Client: The target is a NUDIX hydrolase from Desulfobotulus: MTEKTAYPIPAVGAVVFHENKVLLVKRGKAPAAGYWAIPGGKMRLGEGYGEAAEREIFEETGIRIRAGEVVWVMDLVEKDDQGRIIWHYLIVDVLGHYLEGEPRAGDDAREAAWISEEELENLCVSPDTLKMLAEVFGFGISV

The starting antibody Fv is: VH: EVQLVESGGGLVQPGGSLRLSCAASGFEIDYAPMSWVRQAPGKGLEWVSLILLESKIFYADSVKGRFIISRDNSKNTLYLQMNSLRAEDTAVYYCARVNFLQYFEVWGQGTTVTVSS VL: DIQLTQSPSFLSASVGDRVTITCRASQGIDDKLAWYQQKPGKAPKLLIYGASNLHSGVPSRFSGSGSGTEFKLTISSLQPEDFATYYCQQNLSPRSITFGQGTRLEIK

In silico complex, binder last:
């Protein structure tokens, strides 16, 4: 959970394809428990965003990747009912080149799996993830 | 410096085949989205095909089933195999490097394909 | 497919004029629009991306605006080297990419 800071908090995600499926994780905790999204998390002090993506994907899924190009950048800002900023994440999503491993859930994720385009239609996937997959990769239906 | 050089254009009869090549330099072709765009004489630009990743390939409806985009990483070269050519395929064919948001950042000089009896 | 219609198709103007070219999409495309300049016998060149962002190396007299279904390219003070054909291009999805029919700009 984000503590109040004077600065945005940097985070990363990775889009990983293998055999025409995308690596997604199912969140195990509220508020979005049960939603599927690309894996990722906060950067550590002194860590490059590629290093962070490689570490987070392995911790959450057991999959080893090589971080590639940035494919999406977003600001996730939440405000209270008075319009004051509660937290601000700057999220950098990279293309992750699959190296090895089979998905297994770790850390905060309840499930990790390779998800086909067809399976996306039948899963509760975060709107931000659906939008990015459709617009950048033509994977699934744009929201 | 990033450069793209197309080749392989020429005169071909309807129903024939032709393979275009696009030699890339200044970057590795296997990690960049790449596209073919064509322009018939006196006409506008028409997108032909896009390769994002090894298995994420898209085609315009007008060429689907007849054209095949591919790349050879060892030669740093993009290809367009054109089969069952028709007169309406007559155009200058441009090779382009595309970013992941599908903006056409770098273009080659084009190679001309003429389909005529 | 998303059709893009440019207006006007042909435009003649004098050096120093302010010129505006419109691109209209057949459905909403958010800000997923780019503009290209093509001079005779040359490949197209990217001018504007994301509807309003000036690509590196493009003169500041070029600007873009719009969202949804209506977009504009503006040249604030036309120069002799701006004689060209201009194309808009939508990129809502990599499944289907389309260009406008083009606007030919001639300098008087």
């Amino acid at each position: 959970m984000t503590e109040k800071t004077a600065y945005p908090i940097p985070a990363v995600g990775a889009v990983v394809f293998h055999e025409n499926k995308v690596l997604l994780v199912k969140r195990g905790k509220a508020p979005a428990a049960g939603y599927w999204a690309i894996p990722g998390g906060k950067m550590r002090l002194g860590e490059g965003y590629g290093e962070a993506a490689e570490r987070e994907i392995f911790e959450e899924t057991g999959i080893r990747i090589r971080a590639g190009e940035v494919v999406w950048v977003m600001d996730l800002v939440e405000k209270d009912d008075q319009g004051r900023i509660i937290w601000h994440y700057l999220i950098v999503d990279v293309l992750g080149h699959y190296l090895e491993g089979e998905p297994r859930a770790g850390d905060d994720a309840r499930e990790a799996a390779w998800i086909s385009e067809e399976e996306l239609e039948n899963l509760c996937v975060s709107p931000d993830t659906l939008k990015m997959l459709a617009e950048v990769f033509g994977f699934g239906i744009s929201v | 410096e990033v450069q793209l050089v197309e080749s392989g254009g020429g005169l071909v009869q309807p129903g024939g085949s032709l393979r275009l090549s696009c030699a890339a330099s200044g970057f590795e072709i296997d990690y960049a989205p790449m596209s073919w765009v064509r322009q018939a004489p006196g006409k506008g630009l028409e997108w032909v095909s896009l390769i994002l990743l090894e298995s994420k390939i898209f085609y315009a409806d007008s060429v689907k089933g007849r054209f095949i985009i591919s790349r050879d990483n060892s030669k740093n070269t993009l290809y367009l195999q054109m089969n069952s050519l028709r007169a309406e395929d007559t155009a200058v064919y441009y090779c382009a490097r595309v970013n992941f948001l599908q903006y056409f950042e770098v273009w080659g000089q084009g190679t001309t394909v003429t389909v005529s009896s | 497919d998303i059709q893009l219609t440019q207006s006007p198709s042909f435009l003649s103007a004098s050096v120093g004029d302010r010129v505006t070219i419109t691109c209209r999409a057949s459905q909403g495309i958010d800000d997923k629009l780019a503009w290209y300049q093509q001079k005779p016998g040359k490949a197209p060149k990217l001018l504007i991306y994301g509807a309003s962002n000036l690509h590196s190396g493009v003169p500041s007299r070029f600007s873009g605006s719009g969202s949804g279904t209506e977009f504009k390219l503006t040249i604030s003070s036309l120069q002799p080297e701006d004689f060209a054909t201009y194309y808009c291009q939508q990129n809502l999805s990599p499944r289907s990419i389309t260009f406008g029919q083009g606007t030919r700009l001639e300098i008087k």

Consultant: All structures and binding effects here are model predictions, and none is an experimental finding.

Client: Numbering each chain sequentially, take heavy lysine 56 to arginine. Is the variant predicted to hold the target as well as before?

Consultant: Yes, and the prediction is even better. In CDR-H2, heavy Lys56 forms a salt bridge with target Glu117. Arginine keeps it, adds hydrogen bonds to the target's Asn20 and the backbone of Phe137 and Gly138, and lies against Phe139. Heavy Phe58 also settles onto target Gly138. Arginine's broad, flat tip can reach several partners at once, which probably suits this loop. The variant becomes the baseline.

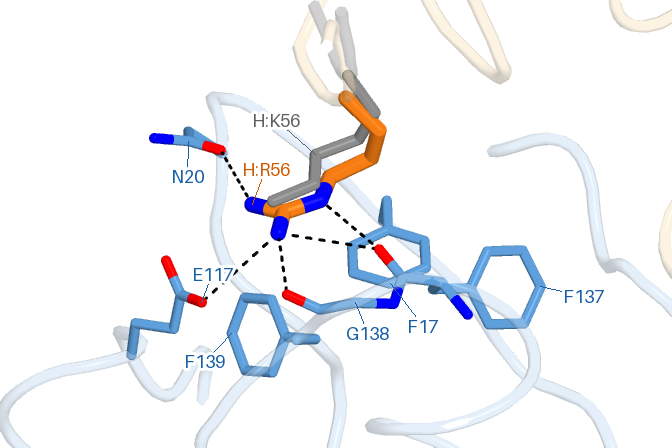
Heavy lysine 56 to arginine near target Asn20, Glu117 and Phe137 to Phe139, with the old side chain gray, the new one orange and target residues blue. Throughout, dashed lines are the polar contacts of just the one model drawn; a bond that most other predictions lack is treated as absent in the text.

Client: Would heavy leucine 52 to aspartate with heavy phenylalanine 100 to tyrosine be expected to raise or lower binding?

Consultant: Lower it sharply, by prediction, so the baseline stays. Heavy Leu52 rests on target Phe137, and heavy Phe100 in CDR-H3 covers the target's Glu69, Val71, Leu95, Val136 and Phe137. The variant has no reliable pose, so its contacts are unknown. Burying a charge or a hydroxyl on this mostly greasy surface could be costly, but neither mutation can be singled out.

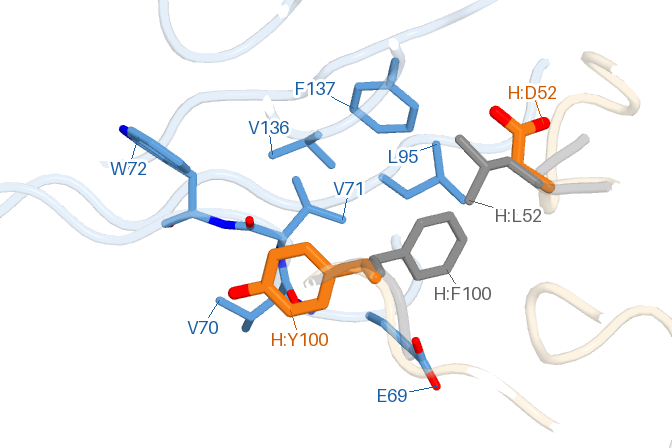
Heavy leucine 52 to aspartate and phenylalanine 100 to tyrosine, laid onto the earlier pose near target Val71, Leu95, Val136 and Phe137.

Client: Is heavy leucine 52 to isoleucine with heavy glutamine 102 to histidine predicted to hold on more tightly?

Consultant: Seemingly yes, in the model. Heavy Ile52 touches target Phe137 just as leucine does. In CDR-H3, heavy Gln102 hydrogen-bonds to the backbone of target Val136; histidine keeps that bond, adds one to the backbone of target Glu135, and leans on Val136, while light Pro94 loses touch with that valine. A polar ring may fit this helix end well, though the credit belongs to the pair. Both mutations are carried forward.

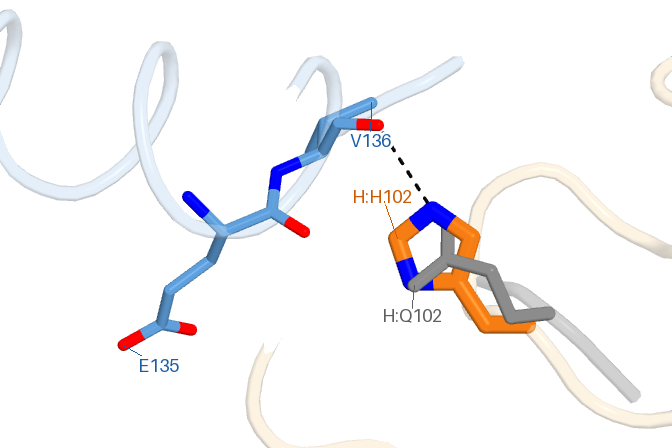
Heavy glutamine 102 to histidine beside target Glu135 and Val136.

Client: Frankly, is heavy serine 55 to glycine bad news for predicted binding?

Consultant: No, the predicted news is neutral. Heavy Ser55 hydrogen-bonds to target Asn20 and sits against it, whereas glycine only grazes it. Contacts of heavy Tyr31 with target His97 and heavy His102 with the side of target Val136 also lapse. The serine's bond seems worth little, perhaps because water can replace it. The baseline stands.

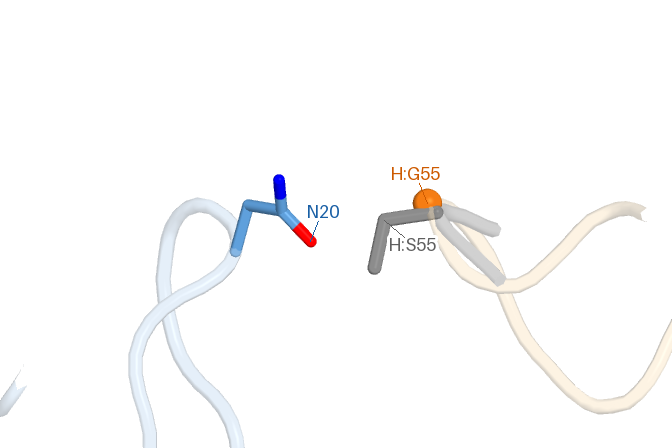
Heavy serine 55 to glycine beside target Asn20.

Client: How does heavy arginine 56 to phenylalanine affect the bound state?

Consultant: Its computed stability is about the same. The salt bridge and hydrogen bonds of heavy Arg56 disappear, and the ring nestles among the target's Phe17, Phe137 and Phe139. Heavy Leu53, heavy Ser55 and light Arg95 also give up some packing. Aromatic contact plausibly makes up for the polar network, so positive charge looks optional here. Arginine stays.

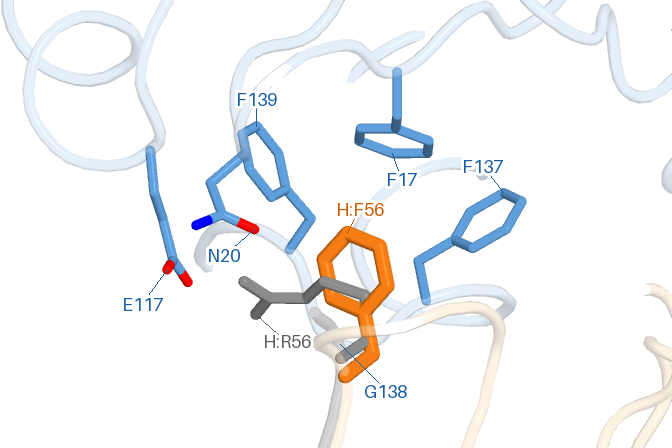
Heavy arginine 56 to phenylalanine among target Phe17, Glu117, Phe137 and Phe139.

Client: Does heavy leucine 53 to glutamate with heavy serine 55 to aspartate compromise modelled binding?

Consultant: No, it is predicted to match the baseline, which stays. Heavy Glu53 keeps leucine's contacts with target Phe17 and Leu95 but loses Phe137. Heavy Asp55 trades serine's bond to target Asn20 for one to the Glu19 backbone, and touches Phe17 and Asn20. Elsewhere, heavy Asp30 pairs with target Arg66, while heavy Phe100 leaves target Phe137. Gains and losses may cancel, with glutamate's carbon stem standing in for leucine.

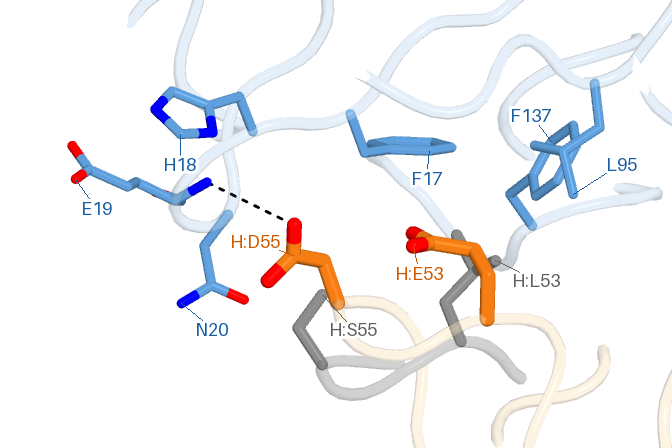
Heavy leucine 53 to glutamate and serine 55 to aspartate near target Phe17, Glu19, Asn20 and Leu95.

Client: With heavy leucine 53 to isoleucine and heavy valine 98 to threonine, is the antibody expected to hold on as well as before?

Consultant: Yes, and better still in the prediction. Heavy Ile53 stays on target Phe17 and Leu95 but leaves Phe137, as does heavy Phe100, while heavy Arg56 packs onto that ring. Heavy position 98 has no lasting target contact with either side chain. The contacts don't readily explain the gain; a subtle change in loop shape is possible. Both mutations join the baseline.

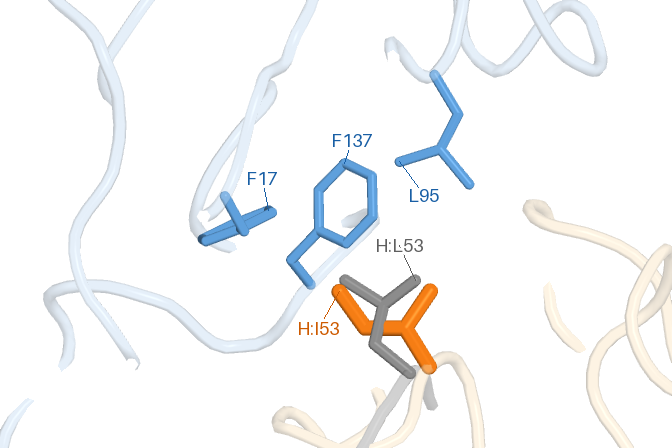
Heavy leucine 53 to isoleucine near target Phe17, Leu95 and Phe137.

Client: Would heavy phenylalanine 58 to asparagine be predicted to raise or lower binding?

Consultant: Lower it, most likely, going by the model. Heavy Phe58 in CDR-H2 lies across target Phe137 and Gly138, and asparagine makes no stable contact. Glycine leaves its backbone open for a flat ring to cover, and a small polar side chain probably cannot do that job. Phenylalanine is kept.

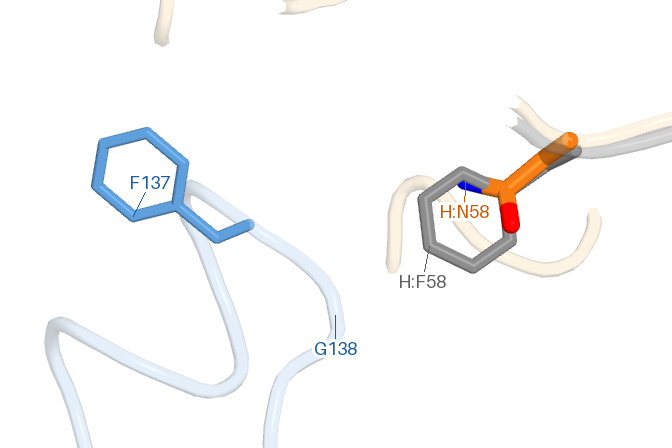
Heavy phenylalanine 58 to asparagine beside target Phe137 and Gly138.

Client: Does heavy isoleucine 29 to leucine with light leucine 92 to lysine tighten the predicted grip?

Consultant: Seemingly not; the modelled grip stays similar. Heavy position 29 in CDR-H1 stays clear of the target. In CDR-L3, light Leu92 only brushes target Glu135, while lysine forms a salt bridge with it but also approaches target Lys131. Attraction and repulsion may offset each other. Neither mutation is kept.

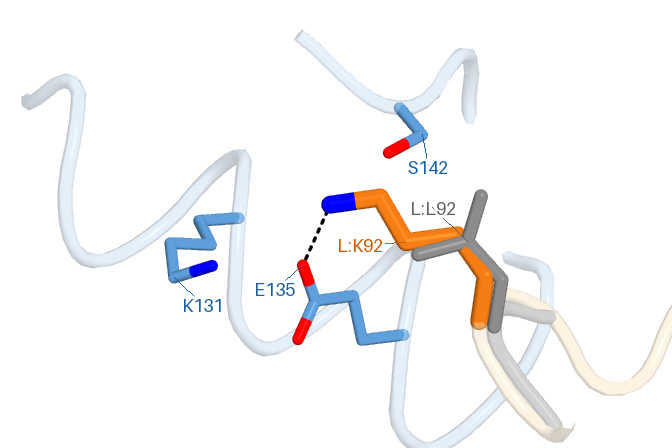
Light leucine 92 to lysine near target Lys131 and Glu135.

Client: Is heavy serine 55 to histidine bad news?

Consultant: No, it is neutral in the model. In this baseline heavy Ser55 merely skims target Phe17 and Asn20. Histidine rests on Asn20, and heavy Ile53 picks up target Phe137. As with glycine, side-chain size seems to matter little here. Serine remains.

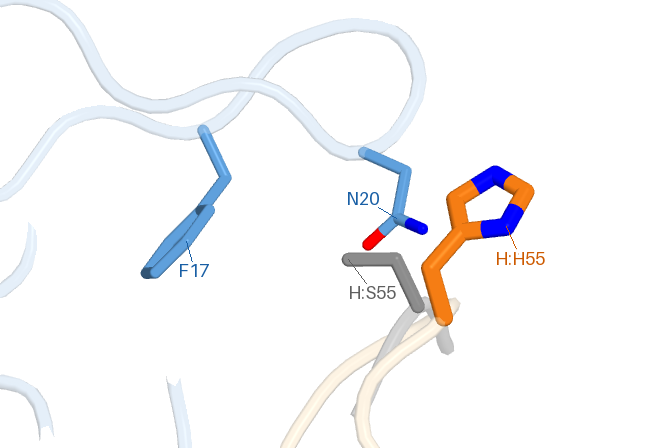
Heavy serine 55 to histidine near target Phe17 and Asn20.

Client: What do heavy serine 55 to isoleucine and light arginine 95 to lysine do to the bound state?

Consultant: They leave it about as stable, by prediction. Heavy Ile55 makes firmer contact with target Phe17. Light Arg95 in CDR-L3 has a salt bridge to target Glu117 and a hydrogen bond to the Gly138 backbone; lysine loses both, still lies on Gly138, and bonds to the Gly140 backbone. That salt bridge may be dispensable, or the new contacts may compensate. The baseline is unchanged.

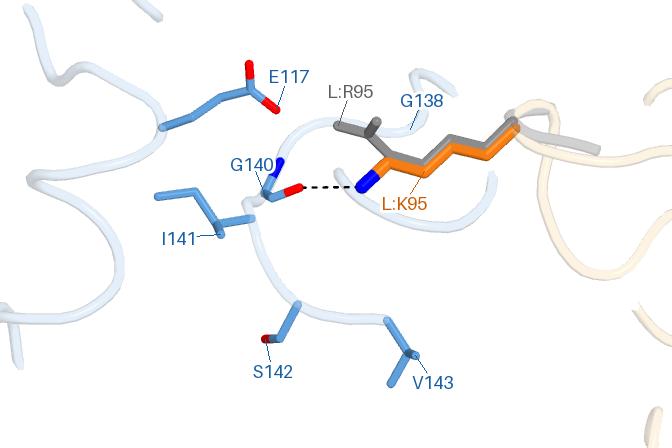
Light arginine 95 to lysine near target Glu117, Gly138 and Gly140.

Client: Does heavy isoleucine 53 to arginine compromise computed binding?

Consultant: Yes, severely, according to the model. Heavy Ile53 sits on target Phe17 and Leu95, and with arginine no trustworthy pose emerges. Glutamate is tolerated here alongside heavy Asp55, so charge as such is an incomplete explanation. Arginine's greater length or its positive sign may be the trouble. Isoleucine stays.

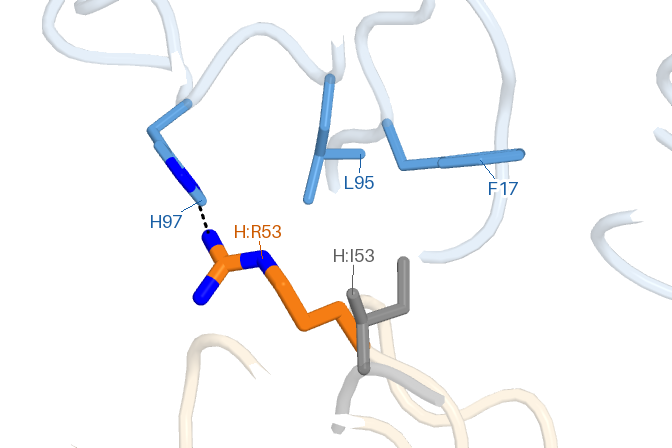
Heavy isoleucine 53 to arginine near target Phe17, Leu95 and His97.

Client: With heavy serine 55 to threonine and light serine 93 to threonine, is it expected to hold on as well?

Consultant: Yes, just as well, as computed. Heavy Thr55 lies closer against target Asn20, while light position 93 in CDR-L3 only grazes target Ala134 and Glu135 either way. An extra methyl at these margins probably buries little. Neither is adopted.

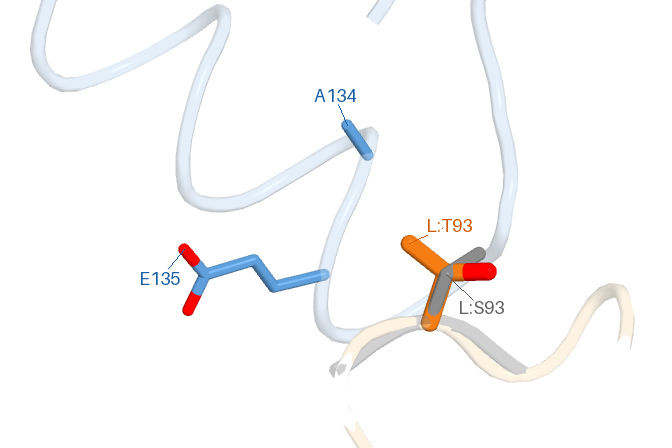
Light serine 93 to threonine near target Ala134 and Glu135.

Client: Would heavy isoleucine 29 to leucine with heavy leucine 101 to arginine be expected to raise or lower binding?

Consultant: Neither; predicted binding is about level. Heavy position 29 again stays off the target. Heavy Leu101 in CDR-H3 has no persistent contact in this baseline, and arginine reaches target Trp72. Arginine often sits well on an aromatic ring, but here any benefit may be spent on ordering its flexible chain. The baseline holds.

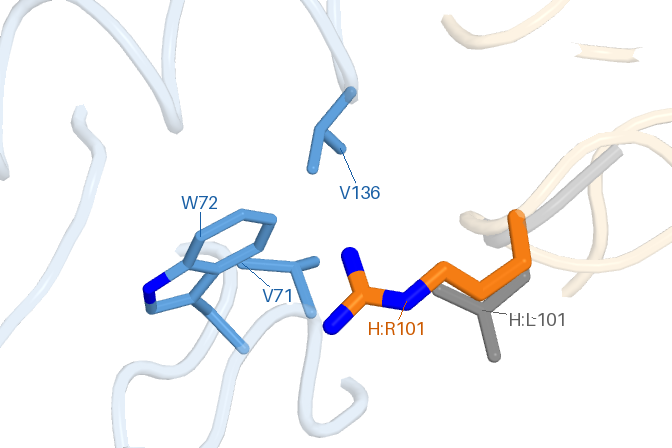
Heavy leucine 101 to arginine near target Val71, Trp72 and Val136.

Client: Is heavy isoleucine 52 to leucine with heavy phenylalanine 100 to isoleucine predicted to hold more tightly?

Consultant: Seemingly not; the predicted grip loosens. Heavy Leu52 still meets target Phe137, and heavy Ile100 still meets target Val71 and Val136. Their surroundings shift, however: heavy Ile53 moves from target Phe17 to Glu69, heavy Glu54 comes against target Phe17 and Leu95, and heavy Arg56 loses its packing on target Phe137. Shape may matter beyond greasiness, though either mutation could be responsible. Both are dropped.

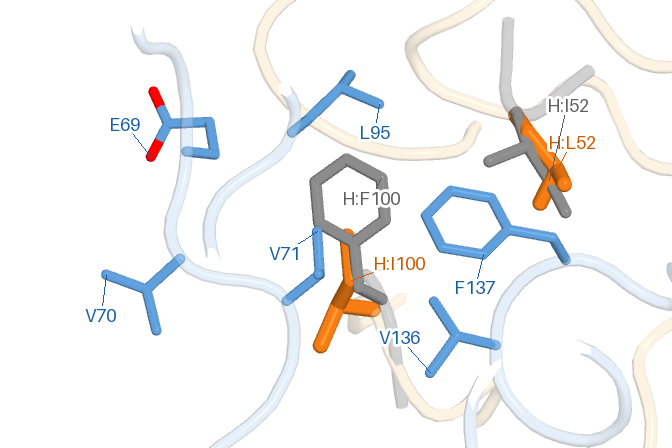
Heavy isoleucine 52 to leucine and phenylalanine 100 to isoleucine near target Val71, Val136 and Phe137.

Client: Is heavy alanine 32 to aspartate with heavy tyrosine 103 to threonine bad news?

Consultant: No, the expected effect is neutral. These positions, in CDR-H1 and CDR-H3, have no regular target contact before or after, which probably explains the tolerance. The baseline carries on.

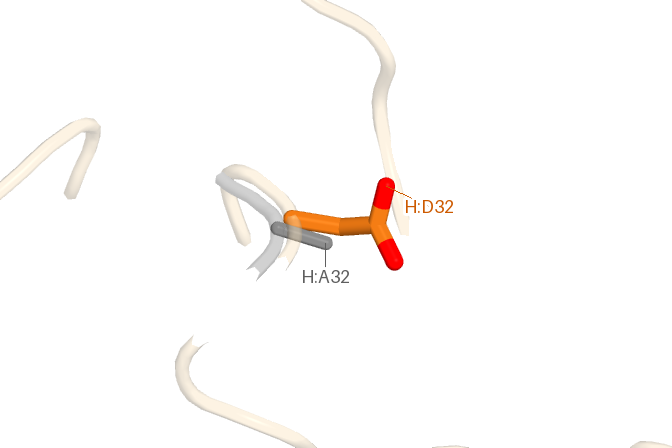
Heavy alanine 32 to aspartate, with no target residue close enough to be drawn.

Client: How would you characterise the effect of light serine 93 to proline on the bound state?

Consultant: Its predicted stability is essentially unaltered. Light Ser93 skims target Ala134 and Glu135, while proline skims target Ser142 and Val143. Light Pro94 and Arg95 lose some packing and heavy His102 loses its bond to the target Glu135 backbone, but light Leu92 gains target Glu135 and heavy Ile53 gains target Phe137. The loop seems to resettle without net benefit, so serine stays.

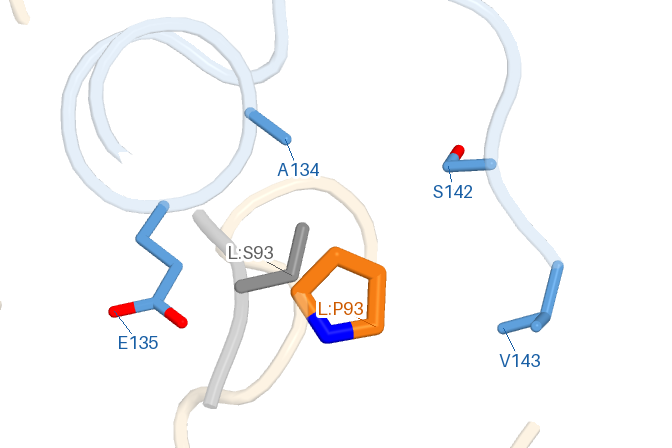
Light serine 93 to proline near target Ala134, Glu135, Ser142 and Val143.

Client: Which design is best overall?

Consultant: The one with heavy Ile52, Ile53, Arg56, Thr98 and His102 and the original light chain. It is predicted to bind far better than the start, with a confidently modelled interface: VH: EVQLVESGGGLVQPGGSLRLSCAASGFEIDYAPMSWVRQAPGKGLEWVSLIIIESRIFYADSVKGRFIISRDNSKNTLYLQMNSLRAEDTAVYYCARTNFLHYFEVWGQGTTVTVSS VL: DIQLTQSPSFLSASVGDRVTITCRASQGIDDKLAWYQQKPGKAPKLLIYGASNLHSGVPSRFSGSGSGTEFKLTISSLQPEDFATYYCQQNLSPRSITFGQGTRLEIK

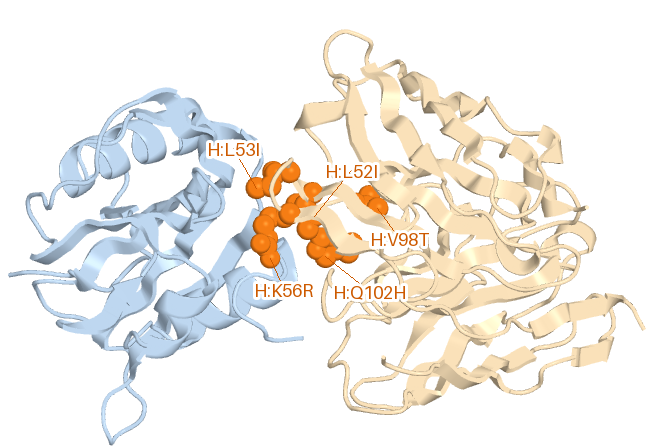
The final complex, with the target pale blue, the binder pale orange and side chains that differ from the start as orange spheres.

Client: What does this target want from a binder?

Consultant: The predictions favor covering its hydrophobic patch while hydrogen-bonding to the backbone nearby. That means compact, branched side chains at heavy 52 and 53, against target Phe137, Phe17 and Leu95, and phenylalanines at heavy 58, over target Phe137 and Gly138, and heavy 100, over target Val71 and Val136. Heavy 56 does well with a large, flat group, arginine or phenylalanine, that reaches target Phe139. Heavy His102 bonds to the backbone of target Glu135 and Val136, though its benefit appears only in a pair. Light Pro94 adds packing, and light Lys32 and Arg95 pair with target Glu135 and Glu117. Heavy 55 and light 93 accept varied side chains without gain.

The predictions disfavor arginine at heavy 53, asparagine at heavy 58, and the heavy-chain pairs Asp52 with Tyr100 and Leu52 with Ile100. Extra salt bridges around the edge bring no clear predicted reward.